The target is HmuV from Lachnospiraceae, the ATP-binding protein of a hemin import system, and the sequence used here may be just one domain of it. Its site is a largely nonpolar patch of helix, flanked by loops and edged with charged side chains. All structures and binding effects described here come from calculation rather than experiment.

Target sequence: MSLEVRNISYGYNNETDILSNISFKLEQGEILSLLGPNGTGKTTLLKCINHIISPKCGSISIDGEDVSHMSAKRRAKLIGYVPQYNSAVFPVSVVDTIMMGRVAFSGNKIREADKKVVFDIIEKMELEKFAFKYVNEMSGGERQRVYIARALAQEPQIIILDEPTSSLDMKNQLFTLEIITSLAKEKNLGVLMSIHDLNLAGMFSNRILMLKNSMIFSYGTTNDVITSENIKEVYCVNTKVTNEEEYVHVRLQR

The starting binder, a helical miniprotein of 65 residues: DDDDNDEMIDLYLKELRYLLKEKGFTDVGDPSQAPKIYKVVKERFINIGLAGDEKLINKVIKKLK

Predicted complex (target, then binder):
């Protein structure tokens, strides 16, 4: 599996482009994180890849197949999507919420195979105790696991996460990213996520795509992209960046 | 042909009826509200990648009526 984004641009006719000439690849088992200040096009890029919006030009392909030529059901079997957590929460059970990820596989009926997928994911995501609870009764961190589980129920090759740790406390941020890391490794799953915290990106990402002014500012390994110089240029803050035990650490400076 | 027995879609109907009631849509069959109802239903399928499946969305709206 290889996601390839080639020269995509997005914007409105009477405004500066939100994305300009974006190209990159995501390999299976790889965690690629989008960095950049708010308003640099991170969510727009994720929406283009998930075919929620269409770029003005360029192409997006998975294993050489252009996503714009796929049916919605074909795309849903390849790409799982986890939106930023702040949408309305309904009194629907955890099992039913996760089962919603099976719509592309089922015709009319919930099959025994669908139930097996869903309950295996519930076990993997440590959701057994919550399986029959309503999602609106759960903490934000627990709900985030449910939404990731729903995306996994699609049995995707790529999971796209829009700020998956926003609004979570430190413990749940780490737990969520540990789960994402485990999934990338165990299922050979490609992960594309936008992330706000530079230290979390430094700890959990294989590669970074850093955006500035609608364009790729820097793209490469985490160590090569998360530098004091790049952070100064893109975020306009002074930092010290160090490497410790294979992780990149960022310290703000006044 | 298989539209009448949609156990999988029924999972969504419960959530959608709740959402439409909260947004003040009291008659899903009202033609004057149809574009707004379509938008609400379509948006619920974004998270599972099916917002582009117009046949599915129209089928769901038909069952909501």
């Amino acid at each position: 599996m290889s996601l390839e984004v080639r020269n995509i641009s997005y914007g409105y006719n009477n405004e500066t482009d939100i994305l300009s000439n974006i190209s990159f690849k995501l390999e299976q088992g790889e965690i690629l994180s989008l960095l950049g200040p708010n308003g640099t096009g991170k969510t727009t890029l994720l929406k283009c890849i998930n075919h929620i919006i269409s770029p003005k030009c360029g192409s997006i392909s998975i294993d050489g197949e252009d996503v714009s030529h796929m049916s919605a059901k074909r795309r849903a079997k390849l790409i799982g999507y986890v939106p930023q957590y702040n949408s309305a929460v309904f009194p629907v059970s955890v099992v039913d919420t996760i089962m919603m990820g099976r719509v592309a596989f089922s015709g009319n009926k919930i099959r025994e195979a669908d139930k097996k997928v869903v309950f295996d994911i519930i076990e993997k995501m440590e959701l057994e105790k919550f399986a029959f609870k309503y999602v609106n009764e759960m903490s934000g961190g627990e709900r985030q696991r449910v939404y990731i589980a729903r995306a996994l129920a699609q049995e995707p090759q790529i999971i796209i996460l829009d700020e998956p740790t926003s609004s979570l406390d430190m413990k749940n941020q780490l737990f969520t990213l540990e789960i994402i890391t485990s999934l990338a490794k165990e299922k050979n799953l490609g992960v594309l996520m936008s992330i706000h915290d530079l230290n979390l990106a430094g700890m959990f990402s294989n590669r970074i795509l850093m955006l500035k002014n609608s364009m790729i500012f820097s793209y490469g390994t985490t160590n090569d992209v998360i530098t004091s110089e790049n952070i100064k240029e893109v975020y306009c803050v002074n930092t010290k960046v160090t490497n410790e035990e294979e992780y990149v650490h960022v310290r703000l400076q006044r | 042909d298989d539209d009448d027995n949609d156990e999988m879609i029924d999972l969504y109907l419960k959530e959608l009826r709740y959402l439409l009631k909260e947004k003040g849509f009291t008659d899903v069959g009202d033609p004057s509200q149809a574009p707004k109802i379509y938008k609400v239903v379509k948006e619920r399928f974004i998270n599972i990648g099916l917002a582009g499946d117009e046949k599915l969305i129209n089928k769901v709206i038909k069952k909501l009526k």

The binder's first helix lies across the target's Met99, Met100 and Val103, reaching the loop around Asn108 at one end and Phe90 at the other. Its second helix and the following loop meet the target's Ile52, Ala72, Lys73, Tyr81 and Arg150. Every mutation is made in the binder, on the running best, which at first is the starting design.

## Round 1: Positions 5 and 22

What happens when asparagine 5 and glutamate 22 both change to aspartate? The pair is predicted to be helpful, and it gives a new running best. In the binder's opening loop, Asn5 only grazes the target's Asn108 and Lys109, whereas the negatively charged Asp5 forms a salt bridge with Lys109. In the first helix, Glu22 has no lasting contact, but the shorter Asp22 rests against the target's Phe90. Either mutation could account for the gain.

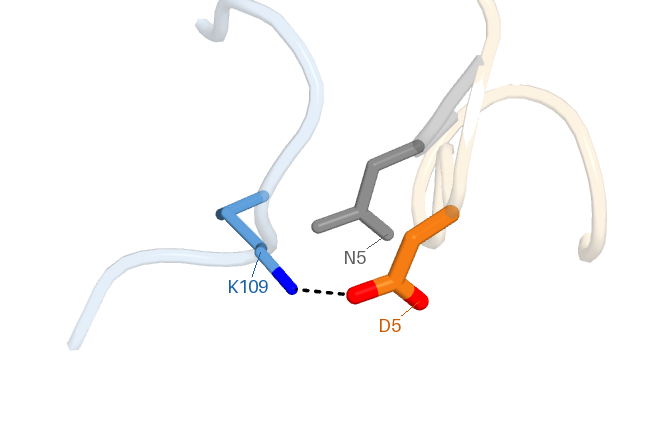
Asparagine 5 to aspartate beside the target's Lys109, with the old side chain in gray, the new one in orange and target residues in blue. In every panel, a dashed line is a polar contact in that particular model; the text goes by what most predictions agree on, which may be fewer bonds.

## Round 2: Position 18

How does the binder fare with tyrosine 18 to valine? It is a much poorer predicted binder, and Tyr18 stays. From the first helix, the tyrosine lies against both Phe90 and Pro91 of the target. Valine reaches only Phe90, which the binder's Asp22 no longer touches. Aromatic rings stack well on proline, so a small branched side chain probably leaves too much of this loop uncovered.

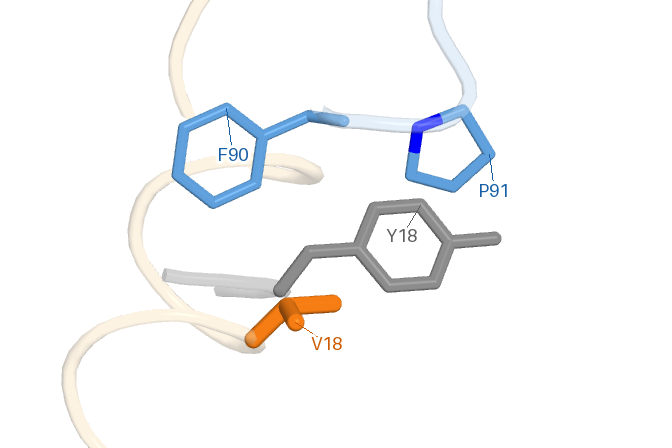
Tyrosine 18 to valine, with the target's Phe90 and Pro91.

## Round 3: Positions 18 and 50

What about tyrosine 18 to phenylalanine, together with leucine 50 to glutamine? The combination is computed to be unfavorable and is dropped. Phe18 keeps the contacts with the target's Phe90 and Pro91. Leu50, in the loop after the second helix, nestles among the target's Ala72, Lys73, Ala76 and Val103; glutamine retains only Val103 and adds a hydrogen bond to the target's Gln154. Lost nonpolar packing is a plausible cause, though the missing tyrosine hydroxyl may also matter.

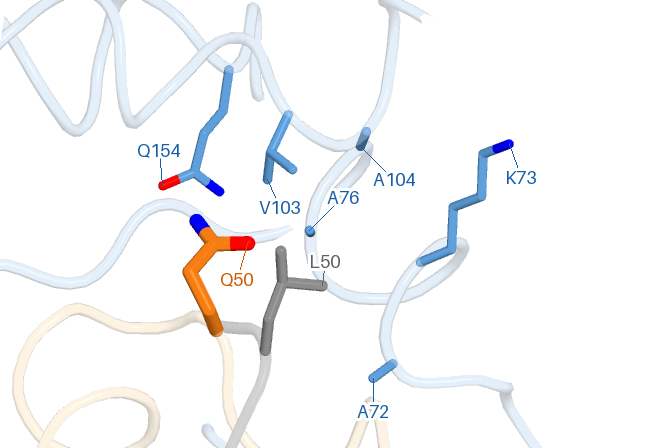
Leucine 50 to glutamine among the target's Ala72, Lys73, Ala76, Val103 and Gln154.

## Round 4: Position 8

What does methionine 8 to glutamate do? It is predicted to be very harmful, so the methionine remains. Met8, early in the first helix, lies against the target's Arg102, Val103, Ser106 and Ile110, and its backbone hydrogen bonds to that of Asn108. Glutamate touches only the target's Gly107, and the binder's Glu7 loses its hydrogen bonds to the backbone of the same loop. A charge seems to fit this mostly nonpolar niche badly enough to unsettle its neighbors.

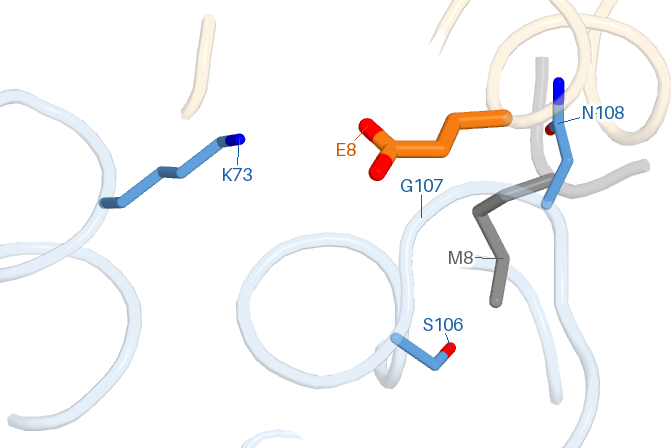
Methionine 8 to glutamate near the target's Ser106, Gly107 and Asn108, with the old binder laid onto the new pose.

## Round 5: Positions 8 and 19

And methionine 8 to leucine, with leucine 19 to isoleucine? This pair is computed to be strongly unfavorable and is set aside. Leu8 keeps much of methionine's setting, exchanging the target's Arg102 for Lys109. Farther along the helix, Ile19 touches the target's Phe90 just as leucine does. The binder's Leu11 loses the target's Ile110, and its Arg44 comes near the like-charged target Arg150. These shifts do not clearly explain so large a loss, or show which mutation causes it.

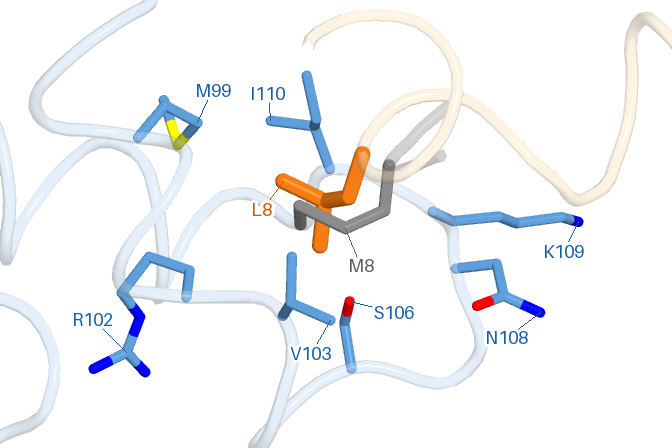
Methionine 8 to leucine among the target's Arg102, Val103, Ser106, Asn108, Lys109 and Ile110.

## Round 6: Positions 15 and 46

What follows from glutamate 15 to leucine and isoleucine 46 to valine? The result is a far poorer predicted binder, and neither mutation is kept. In the running best, Glu15 in the first helix lies against the target's Val92 and Met100, while Ile46 in the second meets its Ile52 and Tyr81. The variant cannot be placed reliably on the target, so there are no new contacts to interpret.

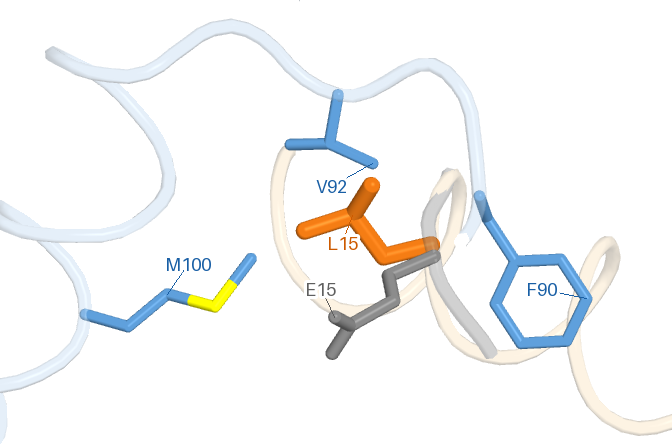
Glutamate 15 to leucine near the target's Phe90, Val92 and Met100, with the variant laid onto the earlier design's pose.

## Round 7: Position 12

What is the effect of tyrosine 12 to phenylalanine? It is predicted to be helpful, and the variant becomes the running best. Tyr12, in the middle of the first helix, leans on the target's Met100. Phe12 covers both Met100 and Val103, and the binder's Leu11 now reaches Met100 as its Glu15 lets go. Removing the hydroxyl likely lets the ring settle on this greasy surface without the cost of burying a polar group.

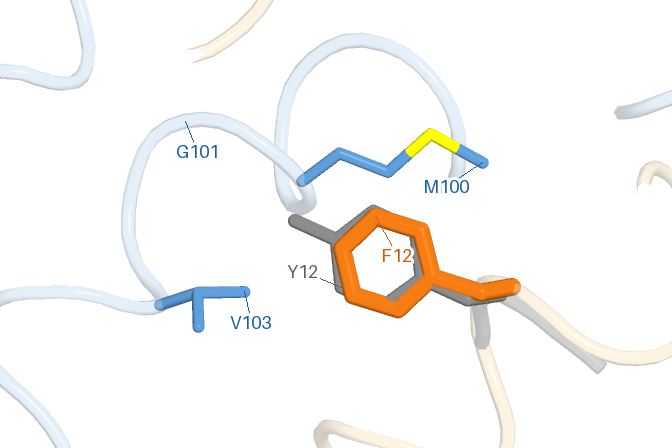
Tyrosine 12 to phenylalanine beside the target's Met100, Gly101 and Val103.

## Round 8: Position 56

How does leucine 56 to tyrosine turn out? The mutation is computed to be favorable and joins the running best. From the third helix, old and new side chains both touch the target's Val103. Elsewhere, the binder's Lys14 gains a salt bridge with the target's Asp96, while its Met8 loses the target's Ser106, Asn108 and Ile110. The larger ring may cover Val103 more fully or reseat the binder, but the contacts leave the reason open.

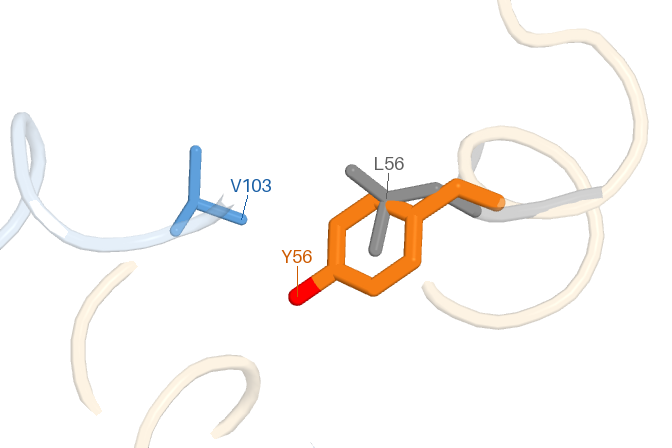
Leucine 56 to tyrosine next to the target's Val103.

## Round 9: Positions 15 and 40

What comes of glutamate 15 to tyrosine, paired with valine 40 to alanine? Together they are predicted to be very harmful, and both are discarded. Beforehand, Glu15 touches the target's Val92, and Val40 in the second helix has no regular partner on the target. Afterwards, no dependable binding position emerges. As in round 6, a larger nonpolar surface at position 15 may be at fault, although shrinking Val40 could also weaken the binder's own fold.

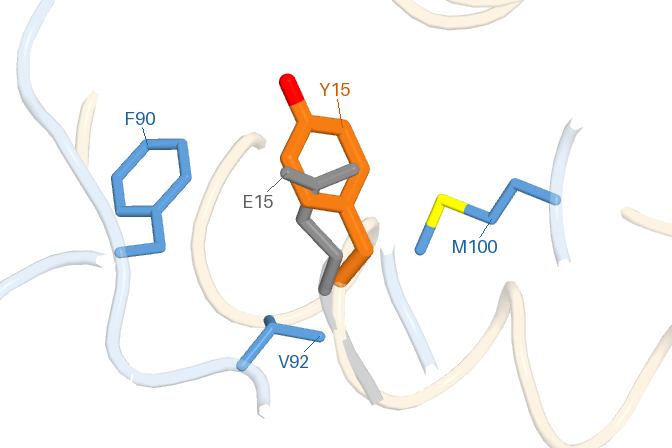
Glutamate 15 to tyrosine near the target's Phe90, Val92 and Met100.

## Round 10: Position 51

What happens with alanine 51 to proline? The variant is a poorer predicted binder, so alanine stays. Ala51, in the loop after the second helix, makes no consistent contact, whereas proline presses against the target's Ala72, Lys73, Ala76, Val103 and Ala104. However, the binder's Lys14, Glu15 and Asp22 lose the target's Asp96, Val92 and Phe90, respectively. The rigid proline may tilt the binder, gaining local packing at the expense of the first helix.

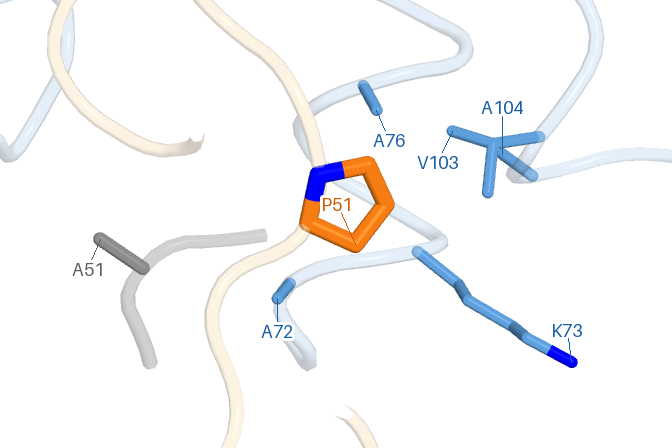
Alanine 51 to proline among the target's Ala72, Lys73, Ala76, Val103 and Ala104, with the old binder laid onto the new pose.

## Round 11: Position 53

How about aspartate 53 to glutamate? This is computed to be strongly unfavorable and is not kept. Asp53, in the same loop, merely brushes the target's Ala72 and Lys73. Glutamate lies against both, but the binder's Lys14 loses its salt bridge and its Ile46 leaves the target's Tyr81. Aspartate often caps the start of a helix, so it might brace the binder's third helix here; the contacts alone do not account for the size of the loss.

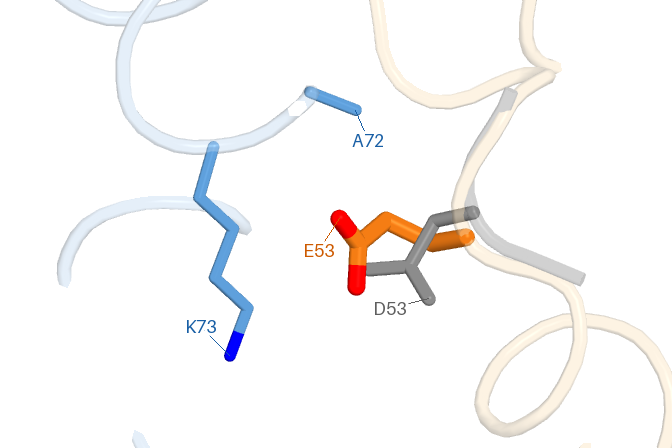
Aspartate 53 to glutamate beside the target's Ala72 and Lys73.

## Round 12: Positions 8 and 46

What do methionine 8 to phenylalanine and isoleucine 46 to alanine do together? They are predicted to be harmless, but with no real gain the running best is unchanged. Met8 now touches the target's Arg102 and Val103, and phenylalanine extends that to Ser106, Lys109 and Ile110. Ala46 keeps the target's Ile52 and loses Tyr81, while its backbone hydrogen bonds to the target's Asn50. A gain at one position may offset a loss at the other, or both may be neutral.

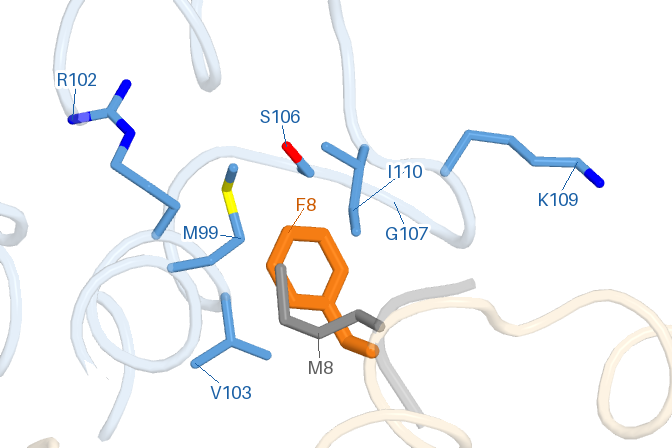
Methionine 8 to phenylalanine among the target's Arg102, Val103, Ser106, Lys109 and Ile110.

## Round 13: Positions 6 and 49

What is the result of aspartate 6 to asparagine and glycine 49 to serine? The pair is predicted to be harmful and is left behind. In the opening loop, Asn6 keeps aspartate's contact with the target's Asn108 and adds a hydrogen bond. Gly49, just past the second helix, skims the target's Ala72 and Ala76; serine rests on Ala76 and hydrogen bonds to the target's Gln154 and Ile79 backbone. The binder's Lys14 again loses its salt bridge. The new bonds may not repay that loss, or the cost of replacing a flexible glycine.

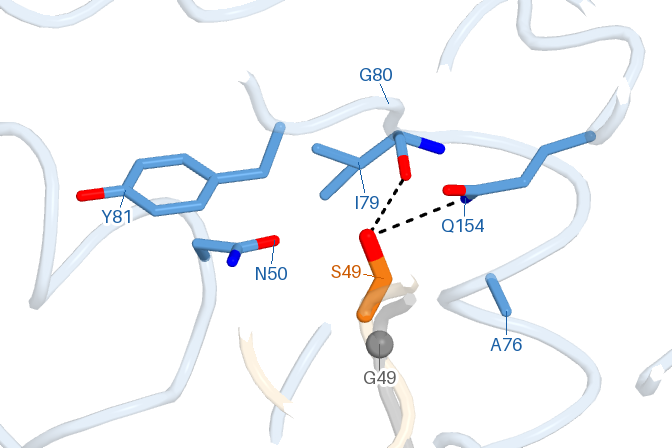
Glycine 49 to serine near the target's Ala76, Ile79 and Gln154.

## Round 14: Positions 8 and 52

How do methionine 8 to serine and glycine 52 to leucine fare? They make a much poorer predicted binder and are not adopted. Ser8 keeps the target's Val103 but loses Arg102. In the loop, Gly52 is only faintly in touch with the target's Ala72, and leucine reaches Val103 instead. The binder's Lys14 and Asp22 give up the target's Asp96 and Phe90. Serine may underfill the niche, leucine may distort the loop, or both.

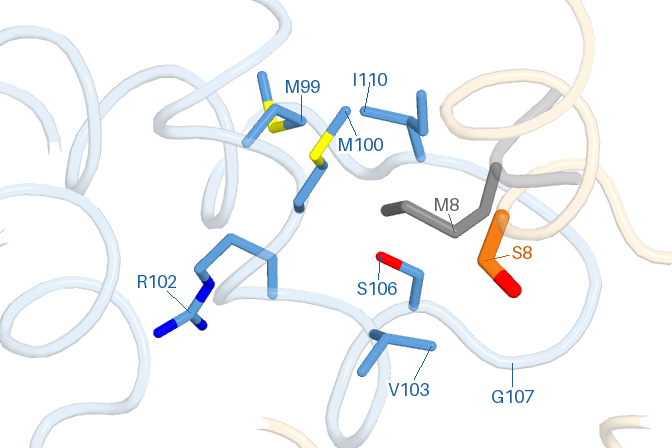
Methionine 8 to serine near the target's Met99, Arg102, Val103, Ser106 and Ile110.

## Round 15: Positions 3 and 14

What about aspartate 3 to lysine, with lysine 14 to glycine? The combination is computed to be highly unfavorable, and the running best stands. Asp3, near the start of the chain, grazes the target's Asn108, while Lys3 finds no lasting partner. Gly14 cannot form the salt bridge with the target's Asp96, and the binder's Tyr18 slips off the target's Pro91. Glycine also tends to loosen helices, making position 14 the likelier cause, though neither mutation is tested alone.

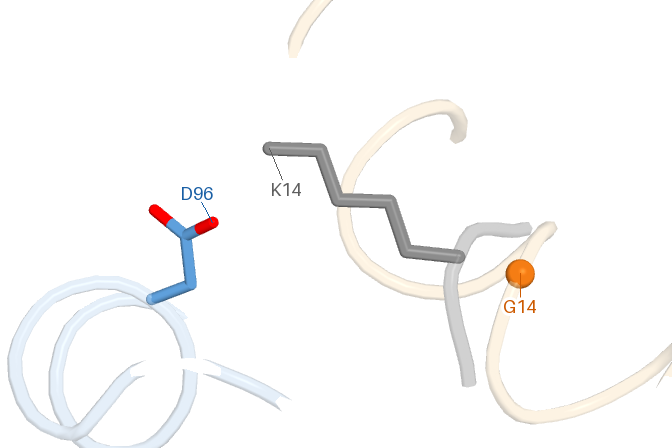
Lysine 14 to glycine opposite the target's Asp96.

## Round 16: Positions 9 and 15

What happens when isoleucine 9 changes to valine and glutamate 15 to aspartate? The variant is a better predicted binder and takes over as the running best. Neither side chain at position 9, in the first helix, engages the target consistently. Glu15 lies against the target's Val92, whereas Asp15 only skims Phe90, Val92 and Met100. The binder's Arg44 gains a hydrogen bond to the backbone of the target's Ala88. A shorter residue at 15 may ease crowding, which would fit the leucine and tyrosine results, but Val9 could share the credit.

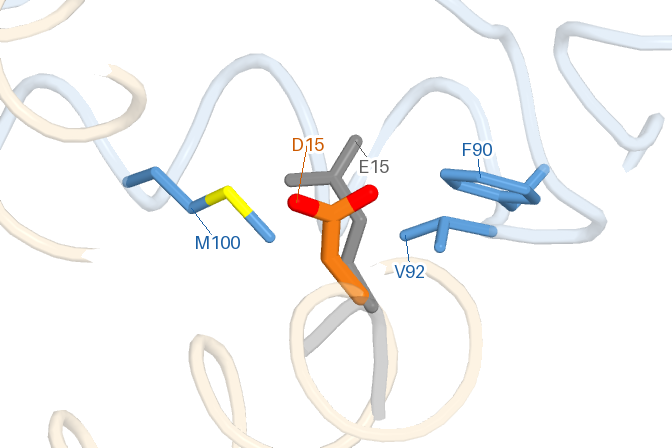
Glutamate 15 to aspartate near the target's Phe90, Val92 and Met100.

## Round 17: Position 19

What does leucine 19 to glutamine do? It is predicted to be very harmful, so leucine is retained. Both side chains touch the target's Phe90, but the binder's Arg44 loses its hydrogen bond to the target's Ala88. A polar amide is probably a poorer partner for the ring. Since the isoleucine variant in round 5 also fares badly, leucine's shape may matter as well as its nonpolar character.

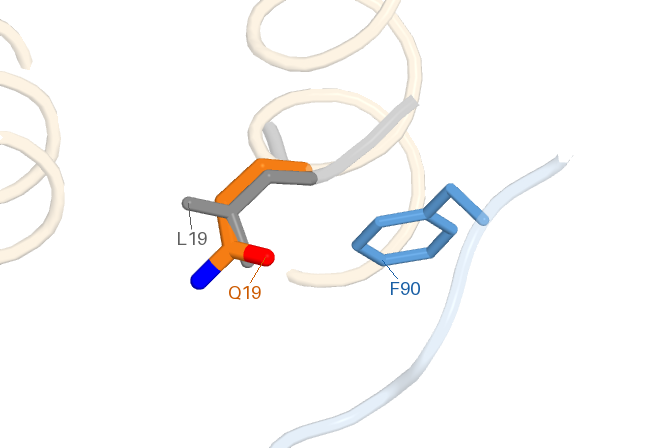
Leucine 19 to glutamine against the target's Phe90.

## The final design

The best design overall comes from round 16. It carries Asp5, Val9, Phe12, Asp15, Asp22 and Tyr56, and is a far better predicted binder than the start, with a confidently modelled interface.

Final sequence: DDDDDDEMVDLFLKDLRYLLKDKGFTDVGDPSQAPKIYKVVKERFINIGLAGDEKYINKVIKKLK

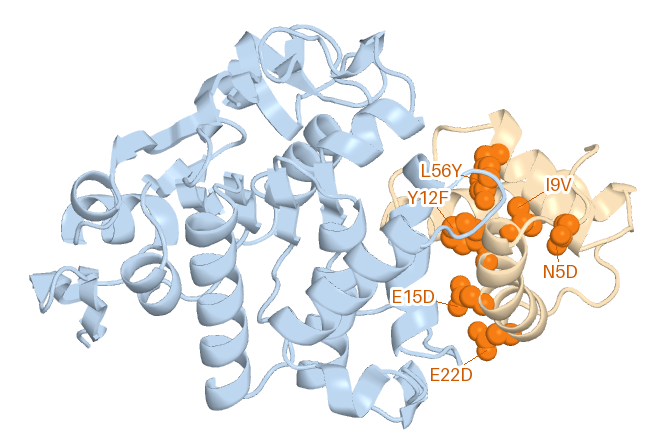
The whole final complex, with the target in pale blue, the binder in pale orange and the side chains that differ from the start as orange spheres.

## What this target wants

The predictions favor nonpolar cover for the target's Met99, Met100 and Val103, supplied by the binder's Met8, Leu11, Phe12, Ile48 and Tyr56. Phenylalanine at 12 and tyrosine at 56 each help in isolation. Position 8 appears to need a long or large nonpolar side chain: methionine serves and phenylalanine may, while glutamate and the variants containing serine or leucine fare badly.

At the target's Phe90 and Pro91, they favor an aromatic ring at binder position 18 and leucine at 19. Across the site, the binder's Leu50 covers the target's Ala72 and Lys73, and its Ile46 meets Ile52 and Tyr81, although alanine at 46 is tolerated alongside Phe8.

Around the rim, the favored design has Lys14 paired with the target's Asp96, Glu7 hydrogen bonded to the backbone of the target's Asn108 and Ile110, and Arg44 to that of Ala88. It also has aspartates at 5, 15 and 22, each supported only as part of a pair.

The predictions argue against polar replacements at 8 and 19, a small side chain at 18 and, less certainly, bulky nonpolar residues at 15. They also favor leaving the binder's loop from Gly49 to Asp53 as it is: every variant altered there is a poorer predicted binder, even when it makes new contacts.